Target, a hydrogenase maturation protease from Bacteroidota: MSGQKLNKLIIGIGNEGRGDDGLGWRFAEKMEAVFSDVFDVEYRYQLQVEDAELVSQYDFVVFADATVEIFDKGFEFSPCKLTGEYFFSSHTQSPEAVMYLSKRLYKKLPEAFIMRICGNEWEMGIGLSLQASKSLEKAIAYFEKYVINF

Starting design, a 72-residue minibinder: SEEKEEAIERDLMIIFQLLMLIGAIEQKIKDAEEMDSSDEVEREKERFKKILELLQTALAEEREQYIRRLQQ

Computed backbone of the complex, before any changes:
């Protein structure tokens, strides 16, 4: 079983115990429940250097995460661009850093995108705010309509 | 030139980042060595050791590029 991988990956990022910071995991859970025959799904509190090996095994990667930024539609789906000359932190890596390391260490650069979903409440506790739940529904609808067949 | 100086600064920043990542992976290996042995722990140690080798190779490549730029 472990040798049978799909060619597309979704990584949900965040902390379910911190309110809307669970949005990335909620997105990933929905994709896993409905599209497990299309995507492998992984969950992370934070990205690490070792995640570069994971993503290097795929042709297409989506990082799903909560954002404090405000978007009219409740989310933003955008390419994960290699931004340049340096990447940060010995502990936590951005999606861009992980993709740089995938290319640098494993010589593989998957197509990669970031699904950023607007969060509103970040206090301790499991559960999404009403506004975040609406943003999540919009992100899922967009992904199903425009992205699922990549 | 200004472009050369900028390229040298980028090389140094990447070298610094690789050194920091190498240190972080070395610490993960050390922490794993202090755990009770299991198939899972040994598999993780081997995974980190492979990552460390790849980072060390990347660092050597960046140092070589840096030296070449200094010599131009």
């Amino acid at each position: 079983m472990s040798g049978q991988k799909l060619n597309k990956l979704i990584i949900g990022i965040g902390n379910e115990g911190r309110g809307d910071d669970g949005l990335g995991w909620r997105f990933a859970e929905k994709m896993e429940a409905v599209f497990s025959d299309v995507f492998d799904v992984e969950y992370r509190y934070q990205l690490q250097v070792e995640d570069a090996e994971l993503v290097s095994q795929y042709d297409f990667v989506v990082f799903a995460d909560a954002t404090v930024e405000i978007f009219d539609k409740g989310f933003e789906f955008s390419p994960c661009k290699l931004t340049g000359e340096y990447f940060f932190s010995s502990h936590t890596q951005s999606p861009e850093a992980v993709m740089y390391l995938s290319k640098r260490l494993y010589k593989k650069l998957p197509e990669a995108f970031i699904m950023r979903i607007c969060g509103n409440e970040w206090e301790m506790g499991i559960g999404l705010s009403l506004q975040a739940s609406k943003s999540l529904e919009k992100a899922i609808a967009y992904f199903e309509k425009y992205v699922i067949n990549f | 030139s200004e472009e050369k100086e900028e390229a040298i600064e980028r090389d140094l920043m990447i070298i610094f980042q690789l050194l920091m990542l190498i240190g972080a992976i070395e610490q993960k290996i050390k922490d794993a060595e202090e755990m009770d042995s299991s198939d899972e722990v040994e598999r993780e140690k081997e995974r980190f050791k492979k990552i460390l080798e790849l980072l060390q190779t990347a660092l050597a490549e960046e140092r070589e590029q840096y030296i070449r730029r200094l010599q131009q």

All structures and effects on binding here are a prediction model's estimates, not measured results.

## Design 1: positions 25 and 62

Would editing the binder from I to Y at position 25 and E to Y at position 62 help or hurt the interaction with the target?

Result: It is predicted to hurt greatly. On binder helix 1, I25 rests against the target's V49, and on helix 2, E62 forms a salt bridge with the target's R104. With both tyrosines, the binder cannot be placed reliably. The rings may be too bulky, though either edit could be responsible. The starting design remains the baseline.

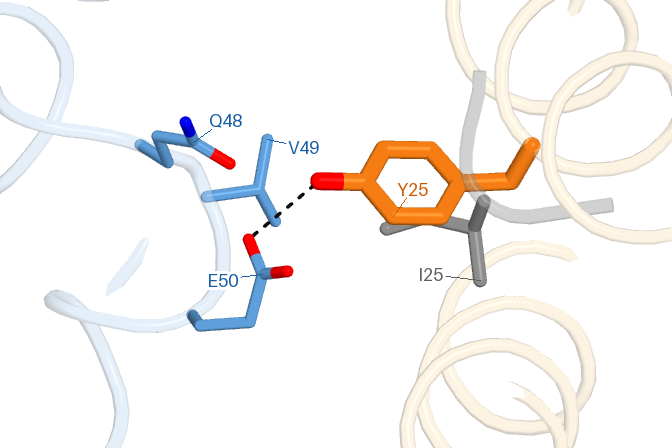
I to Y at position 25 near target Q48, V49 and E50, with the old side chain gray, the new one orange and target residues blue. Only one of the repeated predictions is pictured each time, with dashes for its possible hydrogen bonds; the description keeps to bonds found in a majority of the models.

## Design 2: positions 21 and 62

Do L to A at position 21 and E to Q at position 62 help or harm binding?

Result: They help predicted binding greatly. Binder L21 touches target V49 and L101, whereas alanine keeps only V49. Q62 replaces the salt bridge to target R104 with a hydrogen bond. Elsewhere, binder K28 gains a hydrogen bond to target Q48 and packing against E50. The smaller residue at 21 may let helix 1 settle better, but neither edit is tested alone. Both enter the baseline.

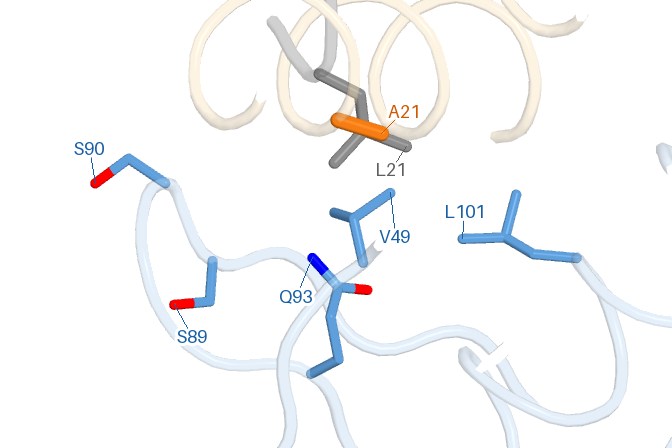
L to A at position 21, with target V49, S90 and L101.

## Design 3: positions 28 and 58

Is the design with K to S at position 28 and A to Y at position 58 going to bind worse than the baseline?

Result: Yes, much worse, by prediction. Binder K28 hydrogen-bonds to target Q48 and pairs with E50, while A58 lies against target R104 and makes a backbone hydrogen bond with it. The edited binder has no dependable docked position. Serine lacks lysine's reach and charge, and tyrosine may crowd a close approach.

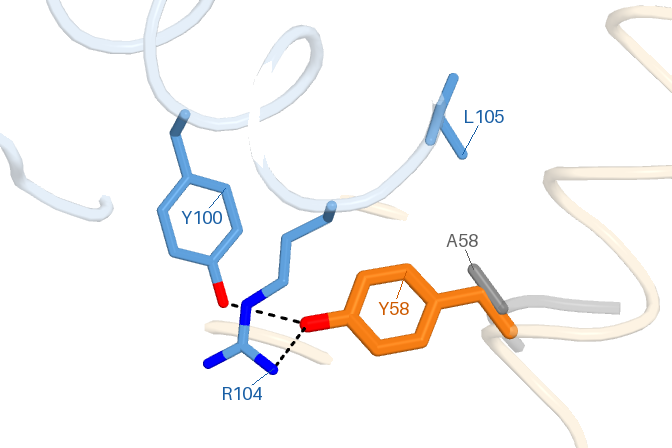
A to Y at position 58, with target Y100, R104 and L105.

## Design 4: positions 17 and 58

Do Q to L at position 17 and A to W at position 58 favour or disfavour binding?

Result: They strongly disfavour modelled binding. Binder residue 17 moves from target F88 to T92 and Y100. W58 spreads over target Y100, L101, R104 and L105, but the backbone hydrogen bond disappears. Binder L54 also loses target L105 and Y106, and binder E61 loses its salt bridge to R104. The large ring may wedge helix 2 away despite making contacts of its own.

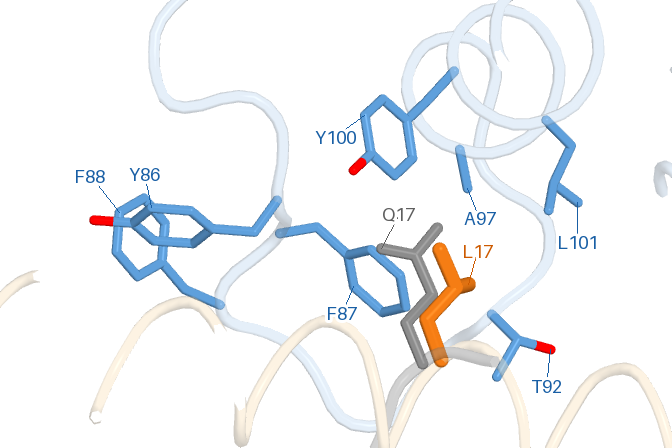
Q to L at position 17, with target F88, T92 and Y100.

## Design 5: positions 24 and 61

With A to G at position 24 and E to Y at position 61, does the binder hold the target more tightly than the baseline does?

Result: No; predicted binding is far weaker. Binder A24 only grazes target V49, while E61 pairs with target R104. After the edits, no convincing complex emerges. Losing the negative charge is a plausible cause, and glycine may also loosen helix 1.

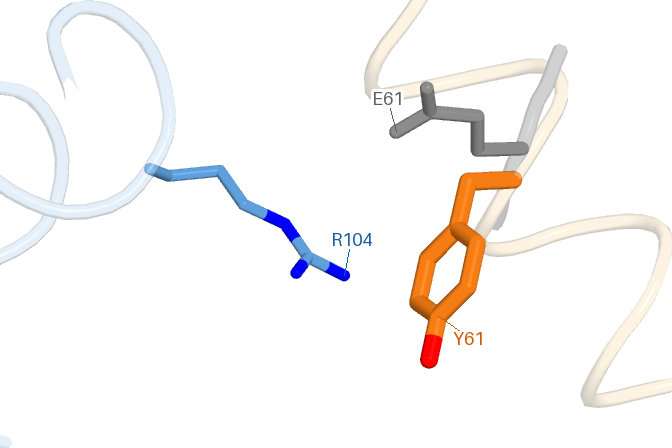
E to Y at position 61, with target R104.

## Design 6: positions 20 and 47

Would I regret ordering M to T at position 20 with R to H at position 47?

Result: Probably; computed binding gets much worse. Binder M20 lies against target S90, but threonine finds no lasting contact. Binder R47 packs against target E50 and forms a salt bridge with E53, whereas histidine offers only a hydrogen bond to E53. Shorter and mostly neutral, histidine seems a poor match for this acidic patch.

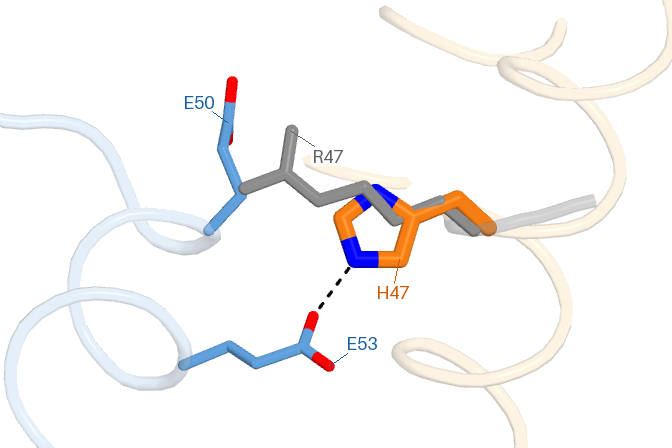
R to H at position 47, with target E50 and E53.

## Design 7: positions 13 and 55

Would M to I at position 13 and L to M at position 55 help or hurt the interaction?

Result: They are expected to hurt considerably. Binder residue 13 trades a faint touch on target F88 for one on E85. M55 keeps leucine's contact with target L105 and also reaches V49. Binder A24 gains packing against V49, but A21 loses it, and A58 parts from target R104. The longer methionine may shift how both helices sit.

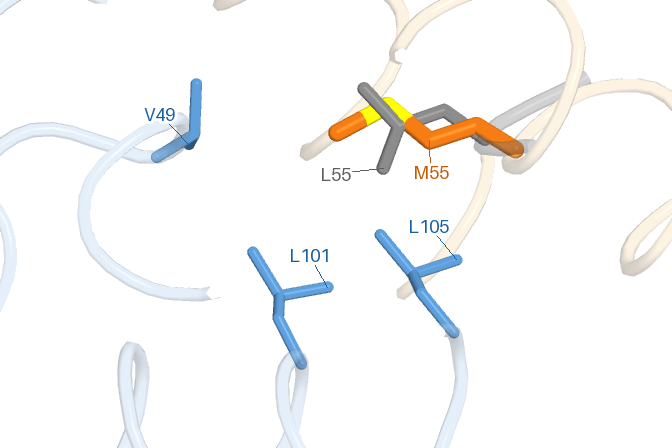
L to M at position 55, with target V49, L101 and L105.

## Design 8: positions 55 and 61

Do L to Y at position 55 and E to K at position 61 help or harm binding?

Result: They harm it severely in the prediction. Binder L55 meets target L105 and E61 pairs with target R104, but the edited binder's placement is uncertain. Lysine would set a positive charge beside that arginine, and tyrosine may not fit the space leucine fills.

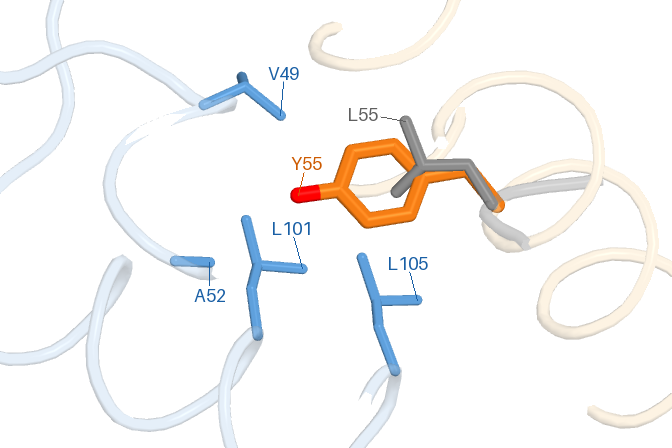
L to Y at position 55, overlaid on the baseline's pose, with target V49, L101 and L105.

## Design 9: positions 13 and 14

Is the design with M to V at position 13 and I to L at position 14 going to bind worse?

Result: Yes, it is predicted to bind worse. Binder residue 13 still brushes target F88, and residue 14 still rests on target Y100. These unchanged contacts do not explain the decline.

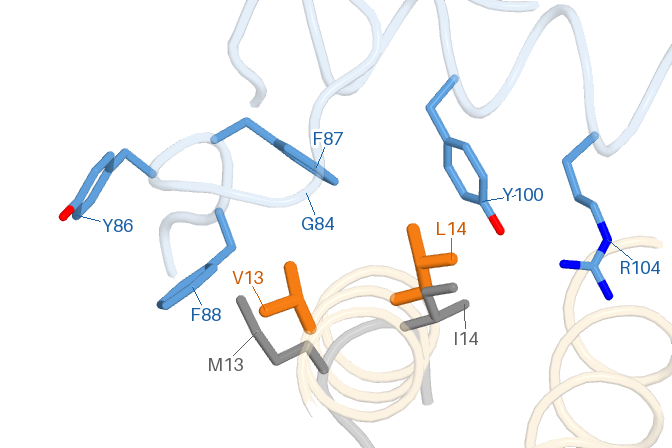
M to V at position 13 and I to L at position 14, with target F88 and Y100.

## Design 10: positions 10 and 62

Do R to I at position 10 and Q to F at position 62 favour or disfavour binding?

Result: They heavily disfavour computed binding. Binder residue 10 has no stable target partner in either the baseline or this design. Phenylalanine cannot reproduce Q62's hydrogen bond to target R104 and only skims that residue. Binder A58's backbone hydrogen bond to R104 goes too, suggesting that the cost lies around this arginine.

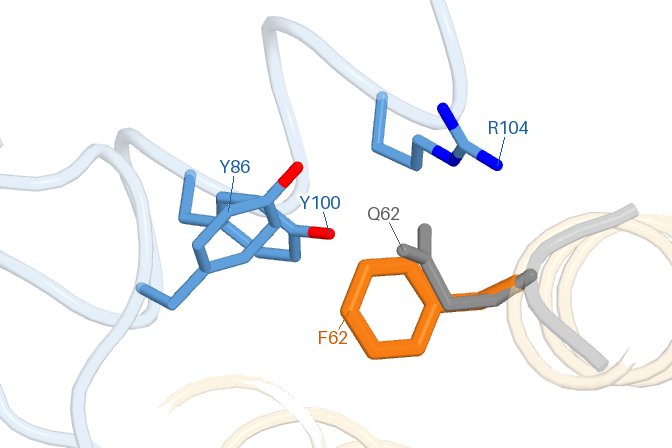
Q to F at position 62, with target Y86, Y100 and R104.

## Design 11: positions 24 and 61

Do A to E at position 24 and E to V at position 61 give tighter binding than the baseline?

Result: No; modelled binding is much weaker. Binder E24 packs against target V49, which alanine hardly reaches, and hydrogen-bonds to its backbone and to target Q93. Binder Q17 and M20 gain packing on target Y100 and F88, respectively. However, E24 sits near the negative target E50, and V61 gives up the salt bridge to target R104. These charge penalties probably outweigh the gains.

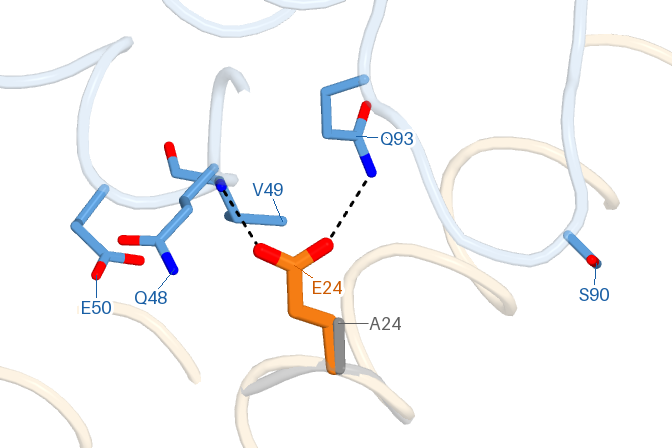
A to E at position 24, with target V49, E50 and Q93.

## Design 12: positions 14 and 55

Would I regret ordering I to V at position 14 with L to D at position 55?

Result: Probably; predicted binding falls sharply. Binder I14 and L55 rest on target Y100 and L105, respectively, and the edited design yields no trustworthy bound arrangement. Valine is a modest trim, so the likelier cause is burying a charged aspartate against a hydrophobic surface.

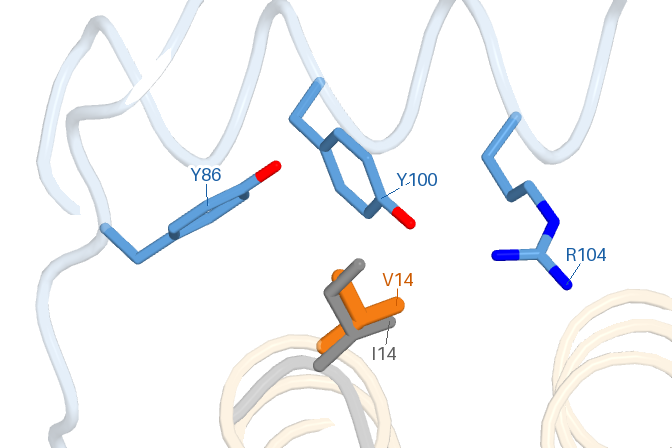
I to V at position 14, overlaid on the baseline's pose, with target Y86, Y100 and R104.

## Design 13: positions 14 and 16

Would I to W at position 14 and F to L at position 16 help or hurt the interaction?

Result: Neither, really, according to the prediction. Binder W14 keeps target Y100 and adds L82. Y100 also gains packing from binder L18 and a hydrogen bond from binder Q62. In exchange, residue 16 loses target F88 and A58 stops packing against target R104. Gains and losses may cancel, and neither edit is kept.

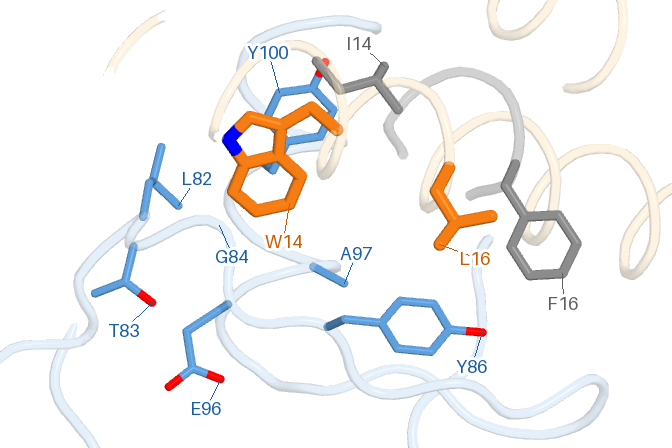
I to W at position 14 and F to L at position 16, with target L82 and Y100.

## Design 14: positions 16 and 71

Do F to H at position 16 and Q to A at position 71 help or harm binding?

Result: Neither; expected binding is about the same. Histidine gives up binder F16's packing against target F88, and residue 71 has no persistent target contact in either form. The F16 contact therefore looks dispensable. The baseline stands.

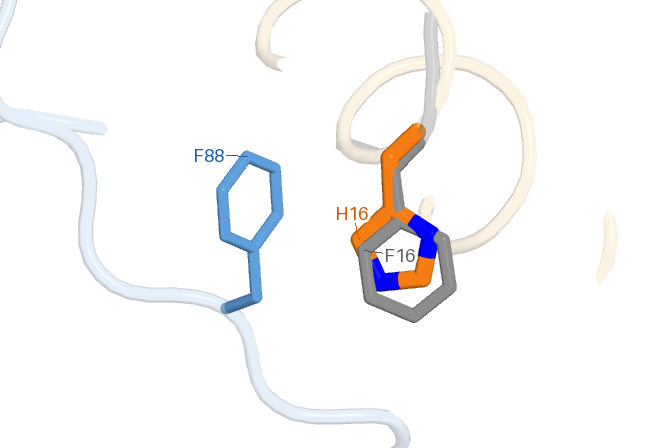
F to H at position 16, with target F88.

## Design 15: positions 17 and 50

Is the design with Q to G at position 17 and K to R at position 50 going to bind worse?

Result: No, it is predicted to bind better. Binder Q17 packs against target F88, which glycine only grazes, and binder M20 gains contact with target S89. Binder residue 50 has no regular target partner before or after. Removing the side chain at 17 may make room for the target's loop, though an indirect effect of the arginine is possible. Both edits join the baseline.

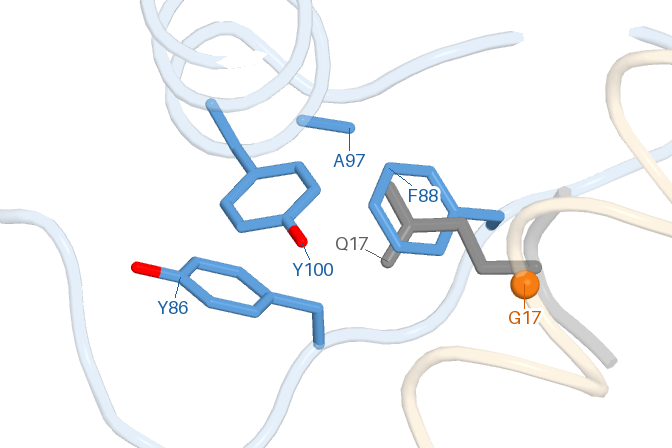
Q to G at position 17, with target Y86, F88 and Y100.

## Design 16: positions 55 and 58

Do L to I at position 55 and A to Q at position 58 favour or disfavour binding?

Result: They strongly disfavour predicted binding. Binder residues 55 and 58 still meet target L105 and R104, respectively. Yet R104 loses its backbone hydrogen bond with residue 58, its salt bridge with binder E61 and its hydrogen bond with binder Q62. Glutamine may displace the arginine, and isoleucine's different branching may contribute.

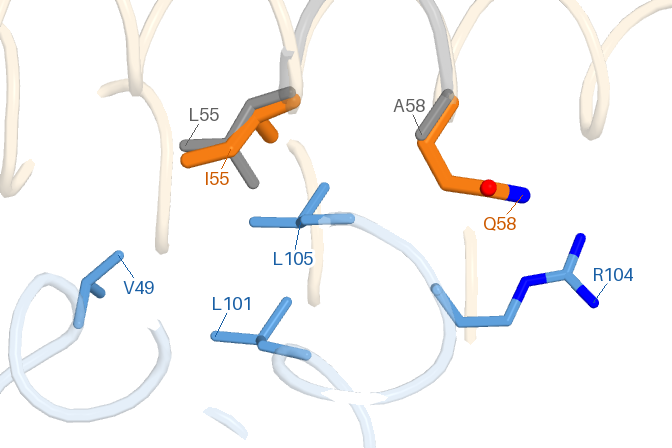
A to Q at position 58 and L to I at position 55, with target R104 and L105.

## Design 17: positions 47 and 58

With R to E at position 47 and A to L at position 58, is binding tighter than in the baseline?

Result: No; computed binding is far weaker. Binder R47's salt bridge to target E53 and hydrogen bond to the E50 backbone give way to a like charge beside E53, presumably repulsive. L58 touches target R104 without the backbone hydrogen bond, and Q62's bond to R104 also goes. Binder M13 and M20 lose target E85 and S89, suggesting that the disturbance reaches helix 1.

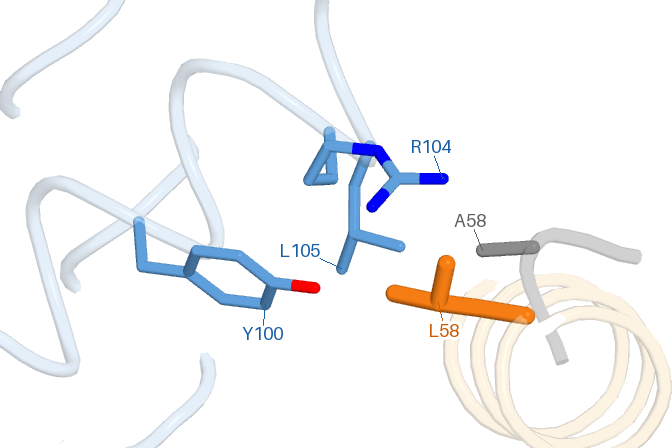
A to L at position 58, with target Y100, R104 and L105.

## Design 18: positions 24 and 25

Would I regret ordering A to G at position 24 with I to N at position 25?

Result: Probably; modelled binding gets worse. Binder A24's packing against target S90 fades to a light touch, and polar N25 loses isoleucine's contact with target V49. Binder A21 also leaves V49, and K28 stops packing against target Q48 and E50. This stretch appears to need nonpolar side chains to stay seated.

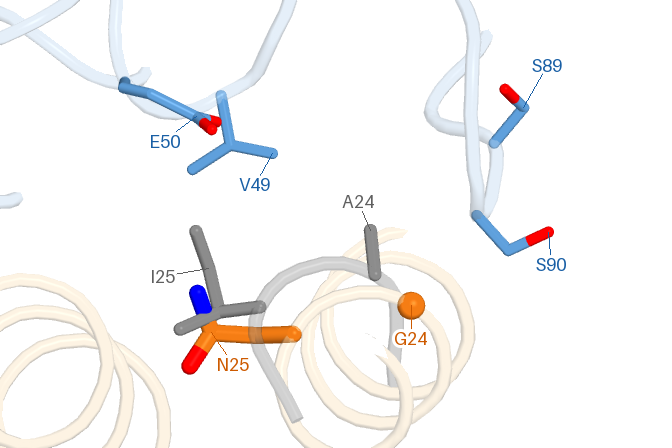
A to G at position 24 and I to N at position 25, with target V49, E50 and S90.

## What the predictions favour

The best design overall is design 15: SEEKEEAIERDLMIIFGLLMAIGAIEQKIKDAEEMDSSDEVEREKERFKRILELLQTALAEQREQYIRRLQQ

It carries L to A at position 21, E to Q at position 62, Q to G at position 17 and K to R at position 50. Its interface is modelled with confidence, and it is predicted to bind far better than the start.

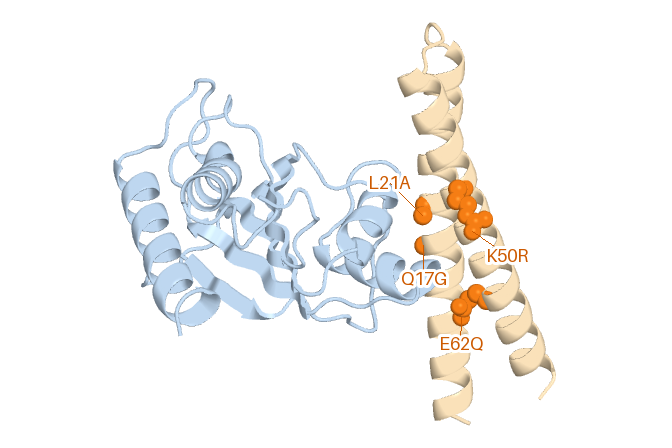
The final complex, with the target pale blue, the binder pale orange and side chains that differ from the start as orange spheres.

Because the edits come in pairs, preferences at single positions are inferences. Around target R104, the predictions favour a small A58, an acidic E61 and a hydrogen-bonding Q62 on the binder. Next to these, binder leucines 54 and 55 cover target L105, with L54 also meeting Y106.

The target's acidic E50 and E53 suit long, positive side chains, supplied by binder K28 and R47, while binder F48 and I51 pack against E50. Target V49 suits a small A21 and a hydrophobic I25. Along the target's F88 to S90 loop, the favoured binder has little bulk at 17, methionine at 20 and alanine at 24. Binder I14 gives target Y100 a hydrophobic partner.

The predictions argue against enlarging binder residue 58, replacing L55 even with a similar residue, removing the charges at 28, 47 or 61, placing acids beside target E50 or E53, and putting aromatic rings at 62. Extra contacts do not appear to repay disrupting the polar bonds around target R104.